# An antibody Fv against a putative Bacillus transcriptional regulator

This site on a putative transcriptional regulator from Bacillus posed a mixed chemical problem: a helix crowded with acidic and basic side chains lay beside loops offering aromatic rings and exposed backbone. A binder had to accommodate charge, shape and hydrogen bonding together. All structures and binding effects here were predicted by computation, and none was measured in an experiment.

Target sequence: MKKSEQILEAIDELTKEKGFPPSVREIGERVGLKSSSTTKGHLDRLRKKGLVDWEEGKPRTLHILYKEKATI

Starting Fv: VH: QVQLQESGPGLVAPSQSLSITCTVSGFSLTLFDVNWVRQPPGKGLEWLGMISKKGTTYYNSALKSRLSISKDNSKSQVFLKMNSLHTDDTARYYCARQFNVFLDYWGQGTTVTVSS VL: DIVLTQSPASLSASVGETVTITCRASGNENYRIAWYQQKQGKSPQLLVYYISFLADGVPSRFSGSGSGTQYSLKINSLQPDDFGSYYCQHMYNNKFTFGGGTKLEIK

The predicted pose of the binder on its target:
Amino acid sequence: MKKSEQILEAIDELTKEKGFPPSVREIGERVGLKSSSTTKGHLDRLRKKGLVDWEEGKPRTLHILYKEKATI
Amino acid sequence: QVQLQESGPGLVAPSQSLSITCTVSGFSLTLFDVNWVRQPPGKGLEWLGMISKKGTTYYNSALKSRLSISKDNSKSQVFLKMNSLHTDDTARYYCARQFNVFLDYWGQGTTVTVSS
Amino acid sequence: DIVLTQSPASLSASVGETVTITCRASGNENYRIAWYQQKQGKSPQLLVYYISFLADGVPSRFSGSGSGTQYSLKINSLQPDDFGSYYCQHMYNNKFTFGGGTKLEIK
Repeated sequence: MKKSEQILEAIDELTKEKGFPPSVREIGERVGLKSSSTTKGHLDRLRKKGLVDWEEGKPRTLHILYKEKATI
Repeated sequence: QVQLQESGPGLVAPSQSLSITCTVSGFSLTLFDVNWVRQPPGKGLEWLGMISKKGTTYYNSALKSRLSISKDNSKSQVFLKMNSLHTDDTARYYCARQFNVFLDYWGQGTTVTVSS
Repeated sequence: DIVLTQSPASLSASVGETVTITCRASGNENYRIAWYQQKQGKSPQLLVYYISFLADGVPSRFSGSGSGTQYSLKINSLQPDDFGSYYCQHMYNNKFTFGGGTKLEIK
């Protein structure tokens, strides 16, 4: 499983366990990354791809972006 | 347009089983978790359980022995089964879509009356 | 499991008044409480998420706040459309918990 997919899964699982979005450090610990800067780098790339987002200046707002499809 | 619609039996006798179907549209069950919530007449909301997008289920601890939740992703349907009904199970039953840790879209609900 | 205790259970108020509804969590964590509004005969609707963020289309006279064990929903300048029931909620360990509800009635 690619590290980016592991990070998306960790965000989802940790959010449901905790009741709120995880920190960068908590994500890194879950997926086995030792550096918060490395974890942040993955998050920045996922955001650029439109797979996660957060609100600047508002803590704990990290979330996965779901693309809804019409049922045909 | 996201929609959820519950369909249930209306009237059920005590000790029998309840089966309710939630039909969803406007989103995929492979991308969103779905939750079941009930509301007895004149009372508050009670969470029953959920089925995750990956098919994992979690239940209200007090009701776990009587509940079963399943889904059919290809039919866009989520199923609730509750065994050994009591008159106290009379309620309006809702299905609701989960976004993060909140319920952002709710069905209209279906009323189930448990009575002889 | 976490218990959410809402107060008051019911409240009478007039149009134009300001009311506050509270939700107390039995745990000592900093929970991300959501609030739902349920008008008579209708399904609940998400009103506030993550303590203080308004759902789309919710007027700014609604505000949420709190931390630790105490959370509040404040409704300024009550309108006729605001009467109904209000529920707080959180999710922890893959399970949802609702408060007992607060019925807001016209005086």

Numbering is sequential along each chain. Binder residues are labelled VH or VL, and unlabelled residues belong to the target. Each round was compared with the parent sequence, the best design up to that point.

## Round 1: VL M91W

VL Met91, in CDR-L3, rested against Lys16. With tryptophan there, predicted binding was greatly reduced, and the substitution was dropped. No reliable pose emerged, perhaps because the rigid indole could not fit where a flexible chain had.

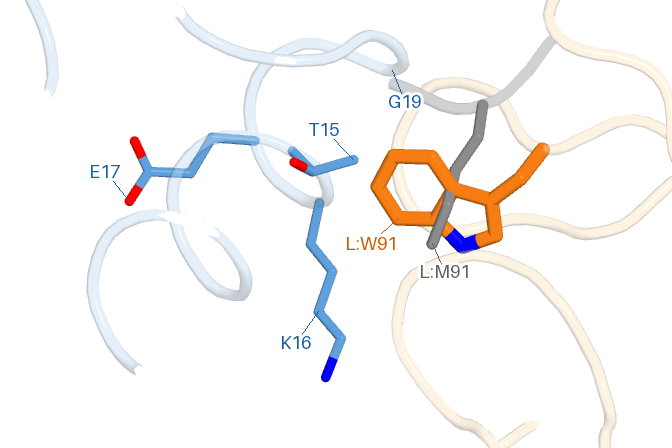
VL M91W near Thr15, Lys16, Glu17 and Gly19, with the old side chain gray, the new one orange and target residues blue. Each close-up shows one of several predicted models, with close polar atoms joined by dashes; the text counts only contacts that most of the models share.

## Round 2: VL M91Y

Tyrosine replaced the same methionine beside Lys16. This was computed to be strongly unfavorable, so methionine stayed. The complex again could not be modelled with confidence, suggesting too little room for an aromatic ring.

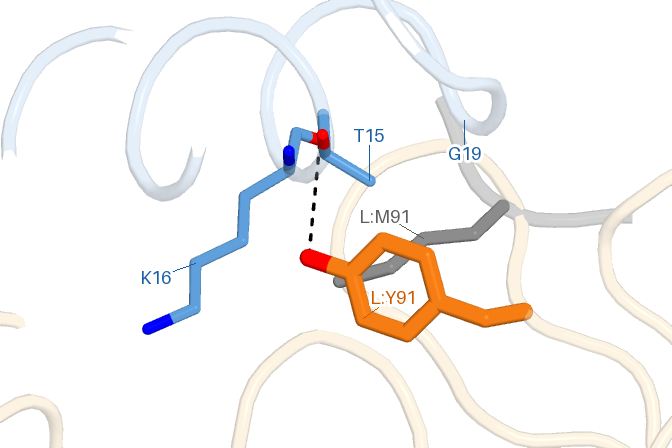
VL M91Y with Thr15, Lys16 and Gly19.

## Round 3: VL Y31G

VL Tyr31, in CDR-L1, had no consistent target contact and was changed to glycine. Predicted binding improved, giving a new parent sequence. The glycine only grazed Gly19, but VL Asn28 gained a hydrogen bond to the Lys18 backbone, and the VL Arg32 backbone bonded to that of Gly19. Glycine probably let the loop settle against the target.

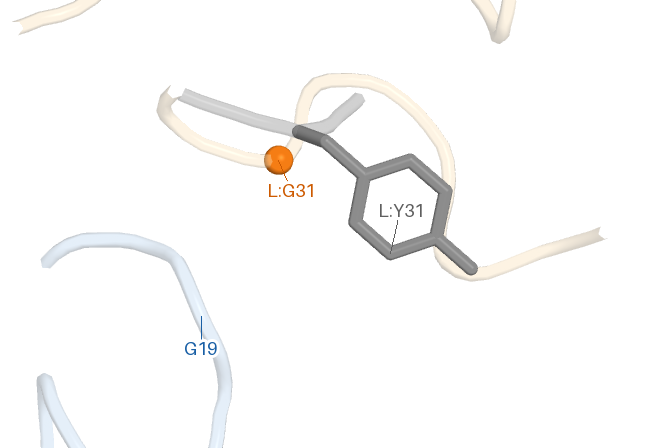
VL Y31G beside Gly19, with the old binder laid onto the new pose.

## Round 4: VH F27V

Valine replaced VH Phe27, a CDR-H1 residue without a lasting target contact. Predicted binding was essentially unchanged, and the parent sequence stood. Valine merely brushed Lys69, apparently too lightly to matter.

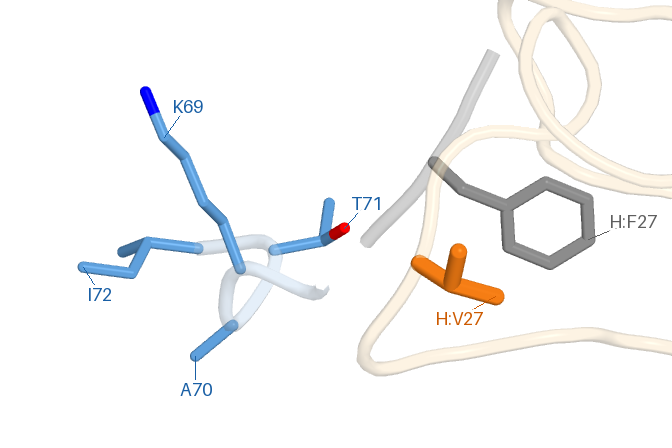
VH F27V with Lys69, Ala70, Thr71 and Ile72.

## Round 5: VH Y105V and VL N93D

VH Tyr105, in CDR-H3, lacked a steady partner, while the VL Asn93 backbone, in CDR-L3, hydrogen-bonded to those of Lys16 and Glu17. Substituting valine and aspartate left predicted binding about the same, and neither was kept. VH Val105 stayed unengaged, VL Asp93 held only the Glu17 bond, and VH Lys54 lost a salt bridge with Glu13. These losses seemed tolerable.

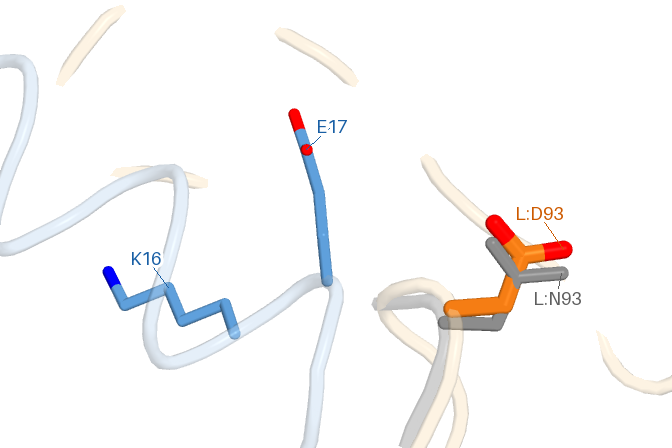
VL N93D beside Lys16 and Glu17.

## Round 6: VH F99Y and VL F53R

VH Phe99, in CDR-H3, lay against Ile64, Leu65 and Tyr66, while VL Phe53, in CDR-L2, skimmed Glu55 and His63. The variant with tyrosine and arginine was expected to be a stronger binder and became the parent sequence. VH Tyr99 packed against Tyr66, VL Arg53 formed a salt bridge with Glu55, and VH Phe32 gained contact with Glu68. The charge pair may have helped, though neither substitution was tested alone.

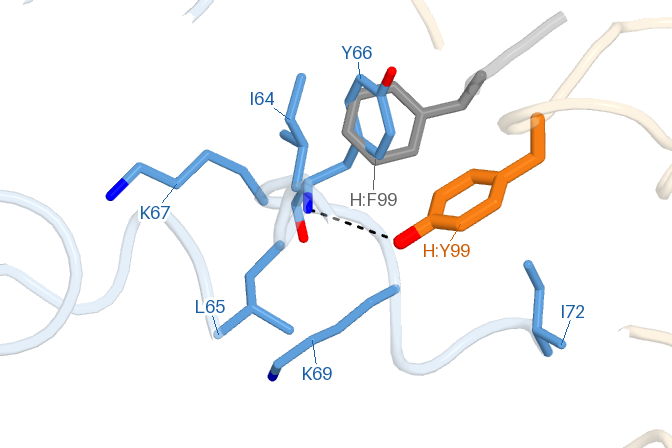
VH F99Y with Ile64, Leu65, Tyr66 and nearby residues.

## Round 7: VH D33Y and VL Y49N

VH Asp33, in CDR-H1, formed a salt bridge with Lys16, whereas framework VL Tyr49 had no regular contact. With tyrosine and asparagine in their places, predicted binding was much weaker, and both were discarded. No dependable pose was found. Removing the acidic partner of Lys16 was a plausible cause.

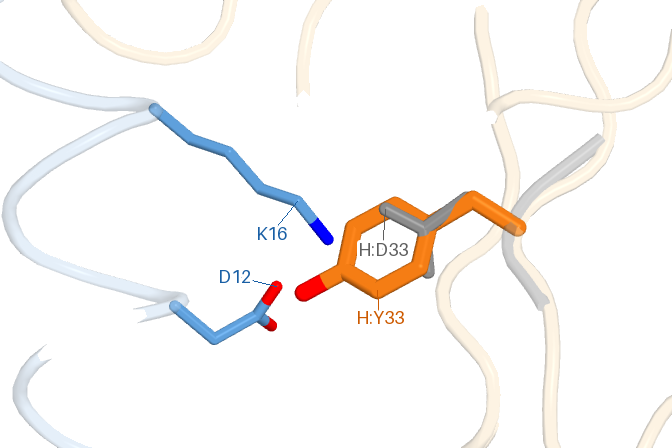
VH D33Y near Asp12 and Lys16, with the variant laid onto the earlier design's pose.

## Round 8: VH G26A, VH R97E and VL R32K

VH Gly26 (CDR-H1) grazed Glu68, with which VH Arg97 (CDR-H3) formed a salt bridge. VL Arg32 (CDR-L1) covered Phe20 and Pro21 and bonded to the Gly19 and Arg60 backbones. The combination was computed to be unfavorable and was dropped.

VH Ala26 gained a backbone bond with Ala70, VH Glu97 paired with Lys69, and VL Lys32 lacked the Arg60 bond. New VH packing around Lys69 may not have repaid the contacts that VL Asn93 and VL Asn94 lost with Lys16.

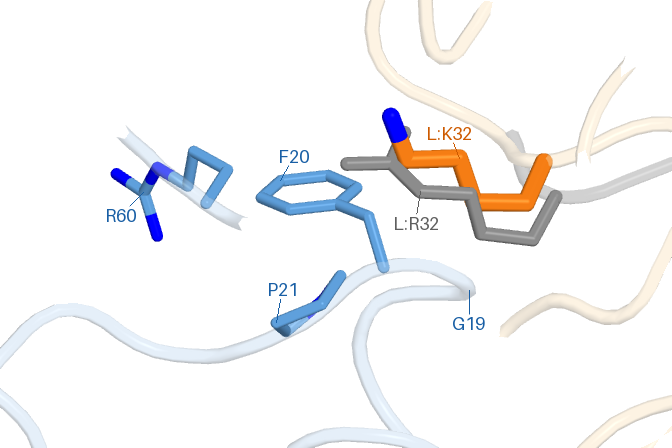
VL R32K with Gly19, Phe20, Pro21 and Arg60.

## Round 9: VH D33Y

Tyrosine replaced VH Asp33, the partner of Lys16, this time alone. Predicted binding was sharply reduced, so aspartate remained. This substitution sufficed to leave the pose uncertain, probably through lost charge pairing, added bulk or both.

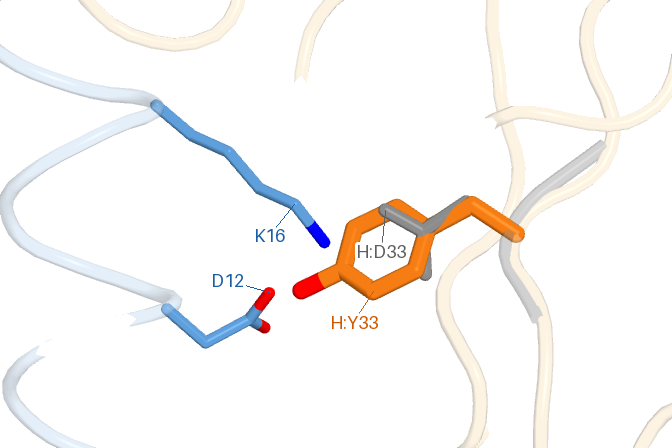
VH D33Y beside Asp12 and Lys16, with the variant overlaid on the earlier design's pose.

## Round 10: VH F32Q, VH V101F and VL D56E

VH Phe32 (CDR-H1) touched Tyr66 and Glu68, VH Val101 (CDR-H3) sat against Thr15 and Lys16, and VL Asp56 (CDR-L2) had no stable contact. The variant was expected to be a weaker binder and was set aside. VH Gln32 kept only Tyr66, and VL Glu56 remained unengaged. VH Phe101 kept Thr15 but traded Lys16 for Phe20 and Pro21, possibly because the ring outgrew valine's niche.

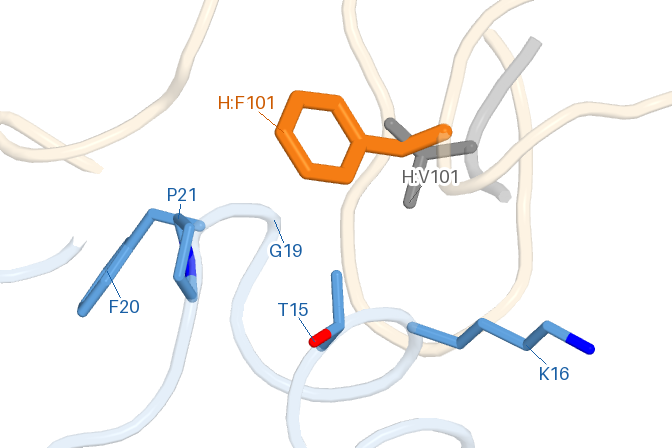
VH V101F with Thr15, Lys16, Gly19, Phe20 and Pro21.

## Round 11: VH N100D and VH Y105R

In CDR-H3, VH Asn100 lightly touched Thr15, Lys16 and Tyr66, and VH Tyr105 had no persistent contact. Aspartate and arginine were computed to be roughly neutral together and were not adopted. Contacts stayed the same, suggesting that neither new charge found a partner.

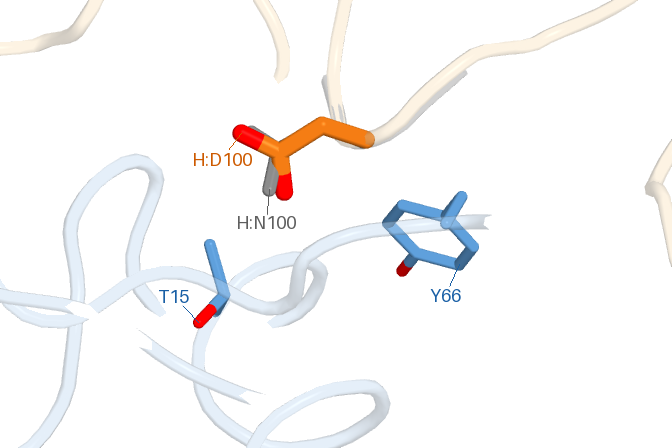
VH N100D with Thr15 and Tyr66.

## Round 12: VH K53R, VL R32P and VL Y92F

VH Lys53 (CDR-H2) paired with Asp12 near the like-charged Lys16. VL Arg32 engaged Gly19, Phe20, Pro21 and Arg60, and VL Tyr92 (CDR-L3) leaned on Lys18. Predicted binding was weaker with these substitutions, so the parent sequence was retained.

VH Arg53 added a salt bridge with Glu9 but also approached the positive Lys69, while VL Phe92 kept Lys18. VL Pro32 touched Gly19 and Phe20 but, lacking an amide hydrogen, made no backbone bond. That loss, and the loss of the VL Asn28 bond to Lys18, may have contributed.

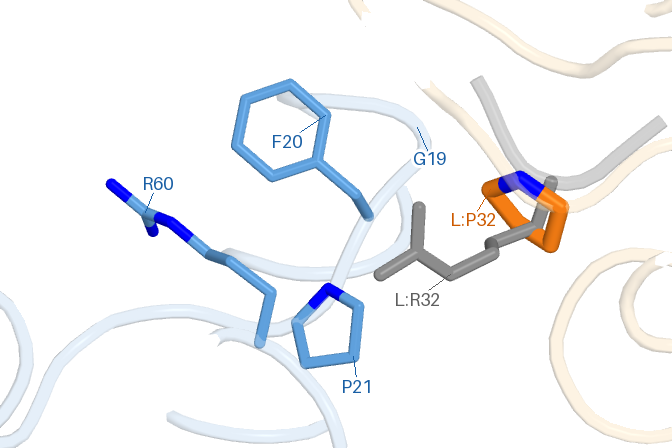
VL R32P with Gly19, Phe20, Pro21 and Arg60.

## Round 13: VL G31V, VL R53Y and VL Y92D

VL Gly31 skimmed Gly19 and Phe20, VL Arg53 paired with Glu55, and VL Tyr92 rested on Lys18. Replacing them reduced predicted binding, and the variant was dropped. The pose shifted, leaving VL Val31 unengaged and VL Tyr53 and VL Asp92 with only glancing contacts. CDR-L1 lost its bonds to the Lys18 and Gly19 backbones, consistent with a role for glycine, although the cause was not isolated.

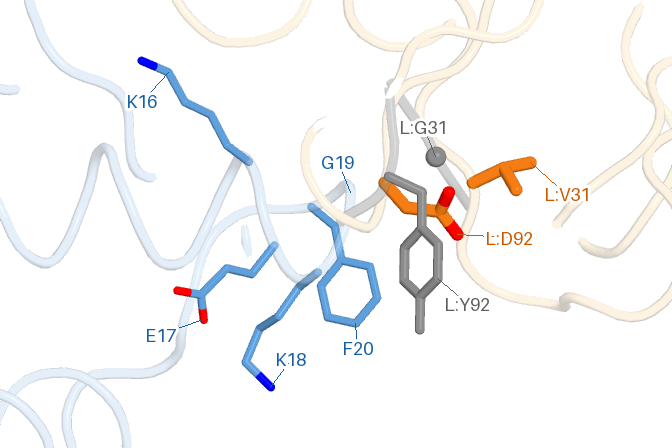
VL Y92D and VL G31V along the stretch from Lys16 to Phe20.

## Round 14: VL G31P, VL R32S and VL Y50H

VL Gly31 and VL Arg32 faced the loop around Gly19, while VL Tyr50, in CDR-L2, just reached His63. Proline, serine and histidine were together computed to be unfavorable and were not kept. VL Pro31 grazed Gly19, and VL His50 packed against His63. VL Ser32 retained only the Gly19 backbone bond, and VL Asn28 lost its Lys18 bond, so the CDR-L1 losses probably outweighed any gain.

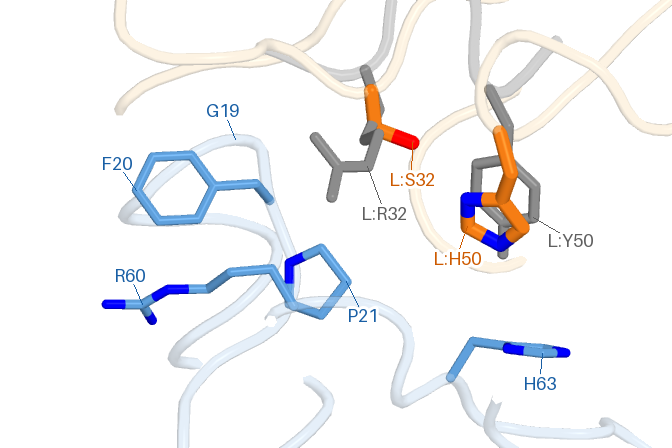
VL R32S and VL Y50H with Gly19, Phe20, Pro21, Arg60 and His63.

## Round 15: VL R32E

Glutamate reversed the charge of VL Arg32, which touched Phe20, Pro21 and the Gly19 and Arg60 backbones. Predicted binding was stronger, and the substitution entered the parent sequence. VL Glu32 kept the Gly19 bond and Pro21 contact while packing against and hydrogen-bonding to His63. A carboxylate can accept a hydrogen bond from histidine, which may explain the gain. Elsewhere, VH gained contacts with Ala70 and Ile72, and VL Arg53 lost its salt bridge.

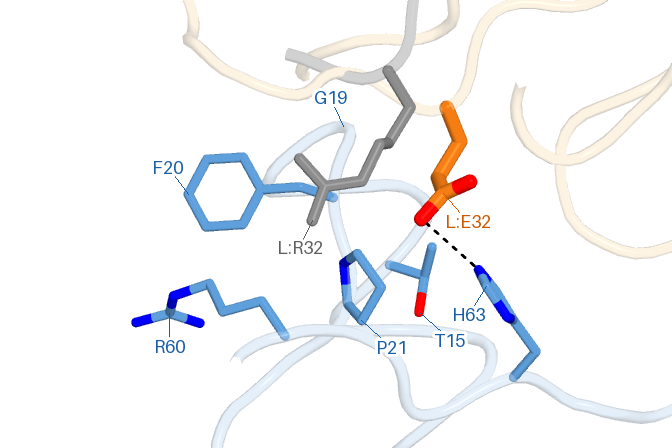
VL R32E with Thr15, Gly19, Phe20, Pro21, Arg60 and His63.

## Round 16: VH G26L, VH V101Y and VL Y50R

VH Gly26 brushed Thr71, VH Val101 met Thr15 and Lys16, and VL Tyr50 now lay on His63 and bonded to the Ile64 backbone. The variant was expected to be a far weaker binder and was discarded. In a shifted pose, VH Tyr101 kept only Thr15, while VH Leu26 and VL Arg50 made only faint contacts. Crowding at VH 101 or removal of the VL Tyr50 ring could have displaced the Fv.

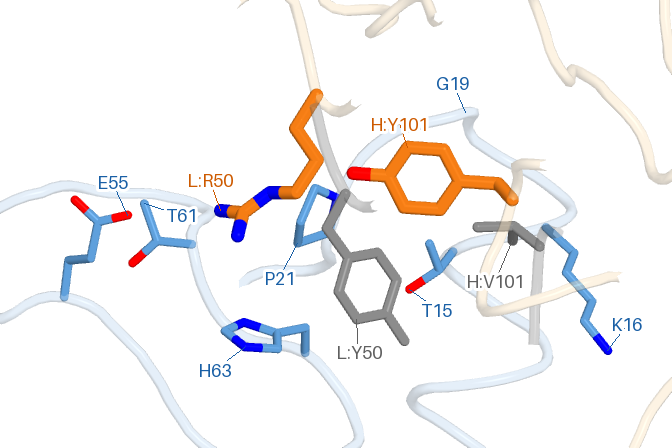
VH V101Y and VL Y50R with target residues including Thr15, Lys16, Glu55 and His63.

## Round 17: VH F32Y, VH Y99F and VL I51T

VH Phe32 touched Ala70, and VL Ile51 (CDR-L2) had no steady partner. VH Tyr99 covered Ile64, Leu65 and Tyr66 and bonded to the Leu65 backbone. The substitutions were computed to be favorable together and were carried forward.

The restored VH Phe99 kept the packing without the bond, while neither VH Tyr32 nor VL Thr51 consistently touched the target. VL His90 gained contact with Gly19, but VH lost contacts with Glu68, Ala70 and Ile72. The contacts did not readily explain the improvement.

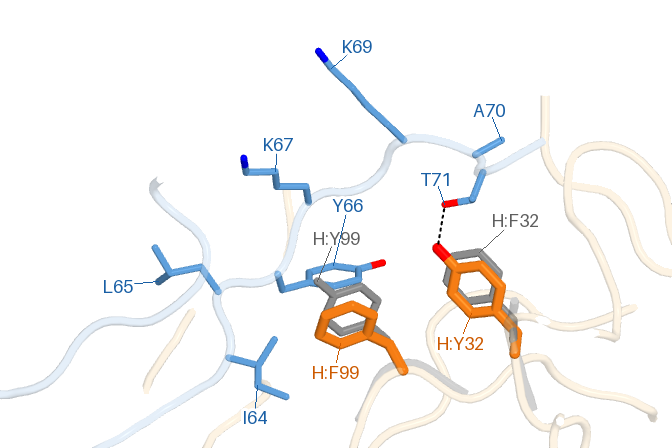
VH Y99F and VH F32Y with target residues including Ile64, Leu65, Tyr66 and Ala70.

## Round 18: VL N93R

Arginine replaced VL Asn93, whose backbone bonded to Lys16 and Glu17. Predicted binding was far weaker, so asparagine stayed. VL Arg93 kept only the Lys16 bond, whereas the tolerated aspartate of round 5 had kept Glu17. The Glu17 bond may have mattered more, or Lys16 and Lys18 may have repelled the added positive charge.

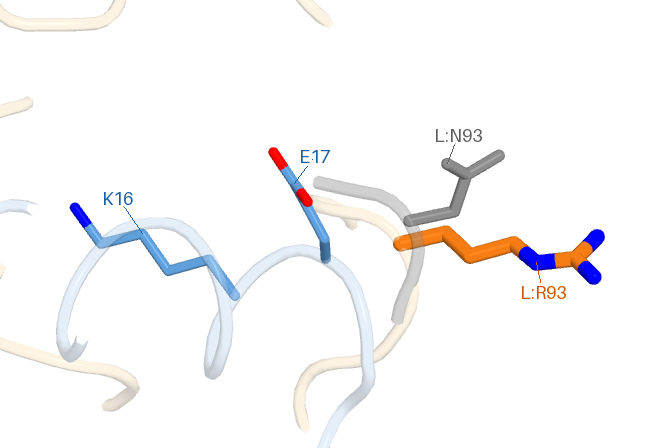
VL N93R beside Lys16 and Glu17.

## The final design and what the predictions favored

The best design came from round 17, with predicted binding far stronger than at the start and a confidently modelled interface. It carried VH F32Y and VL Y31G, R32E, I51T and F53R.

Final Fv: VH: QVQLQESGPGLVAPSQSLSITCTVSGFSLTLYDVNWVRQPPGKGLEWLGMISKKGTTYYNSALKSRLSISKDNSKSQVFLKMNSLHTDDTARYYCARQFNVFLDYWGQGTTVTVSS VL: DIVLTQSPASLSASVGETVTITCRASGNENGEIAWYQQKQGKSPQLLVYYTSRLADGVPSRFSGSGSGTQYSLKINSLQPDDFGSYYCQHMYNNKFTFGGGTKLEIK

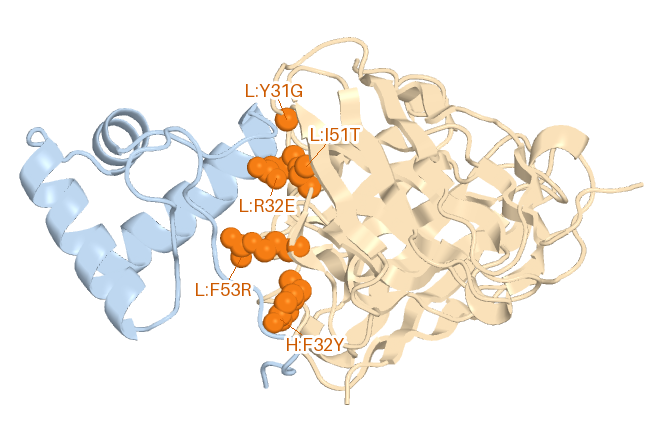
The final complex, with the target pale blue, the binder pale orange and side chains that differ from the start as orange spheres.

Along the target helix, the predictions favored complementary charge: VH Asp33 against Lys16, with VH Lys53 and VH Lys54 facing Glu9, Asp12 and Glu13. Beside Lys16 they favored nonaromatic, hydrophobic side chains, as in VL Met91 and VH Val101. Rings suited other positions, with VH Phe99, VH Phe102 and VL Tyr49 around Tyr66, VL Tyr50 on His63 and VL Tyr92 on Lys18.

The preferred designs also bonded to the target backbone from Lys16 to Gly19, through VL Asn28, Glu32, Asn93 and Asn94. Glycine at VL 31 appeared to enable the CDR-L1 bonds, and glutamate at VL 32 added a partner for His63.

The clearest things to avoid were aromatics at VL 91, tyrosine at VH 33 and arginine at VL 93. Rings at VH 101 and prolines in CDR-L1 also looked unfavorable in the predictions, though they were tested only alongside other substitutions.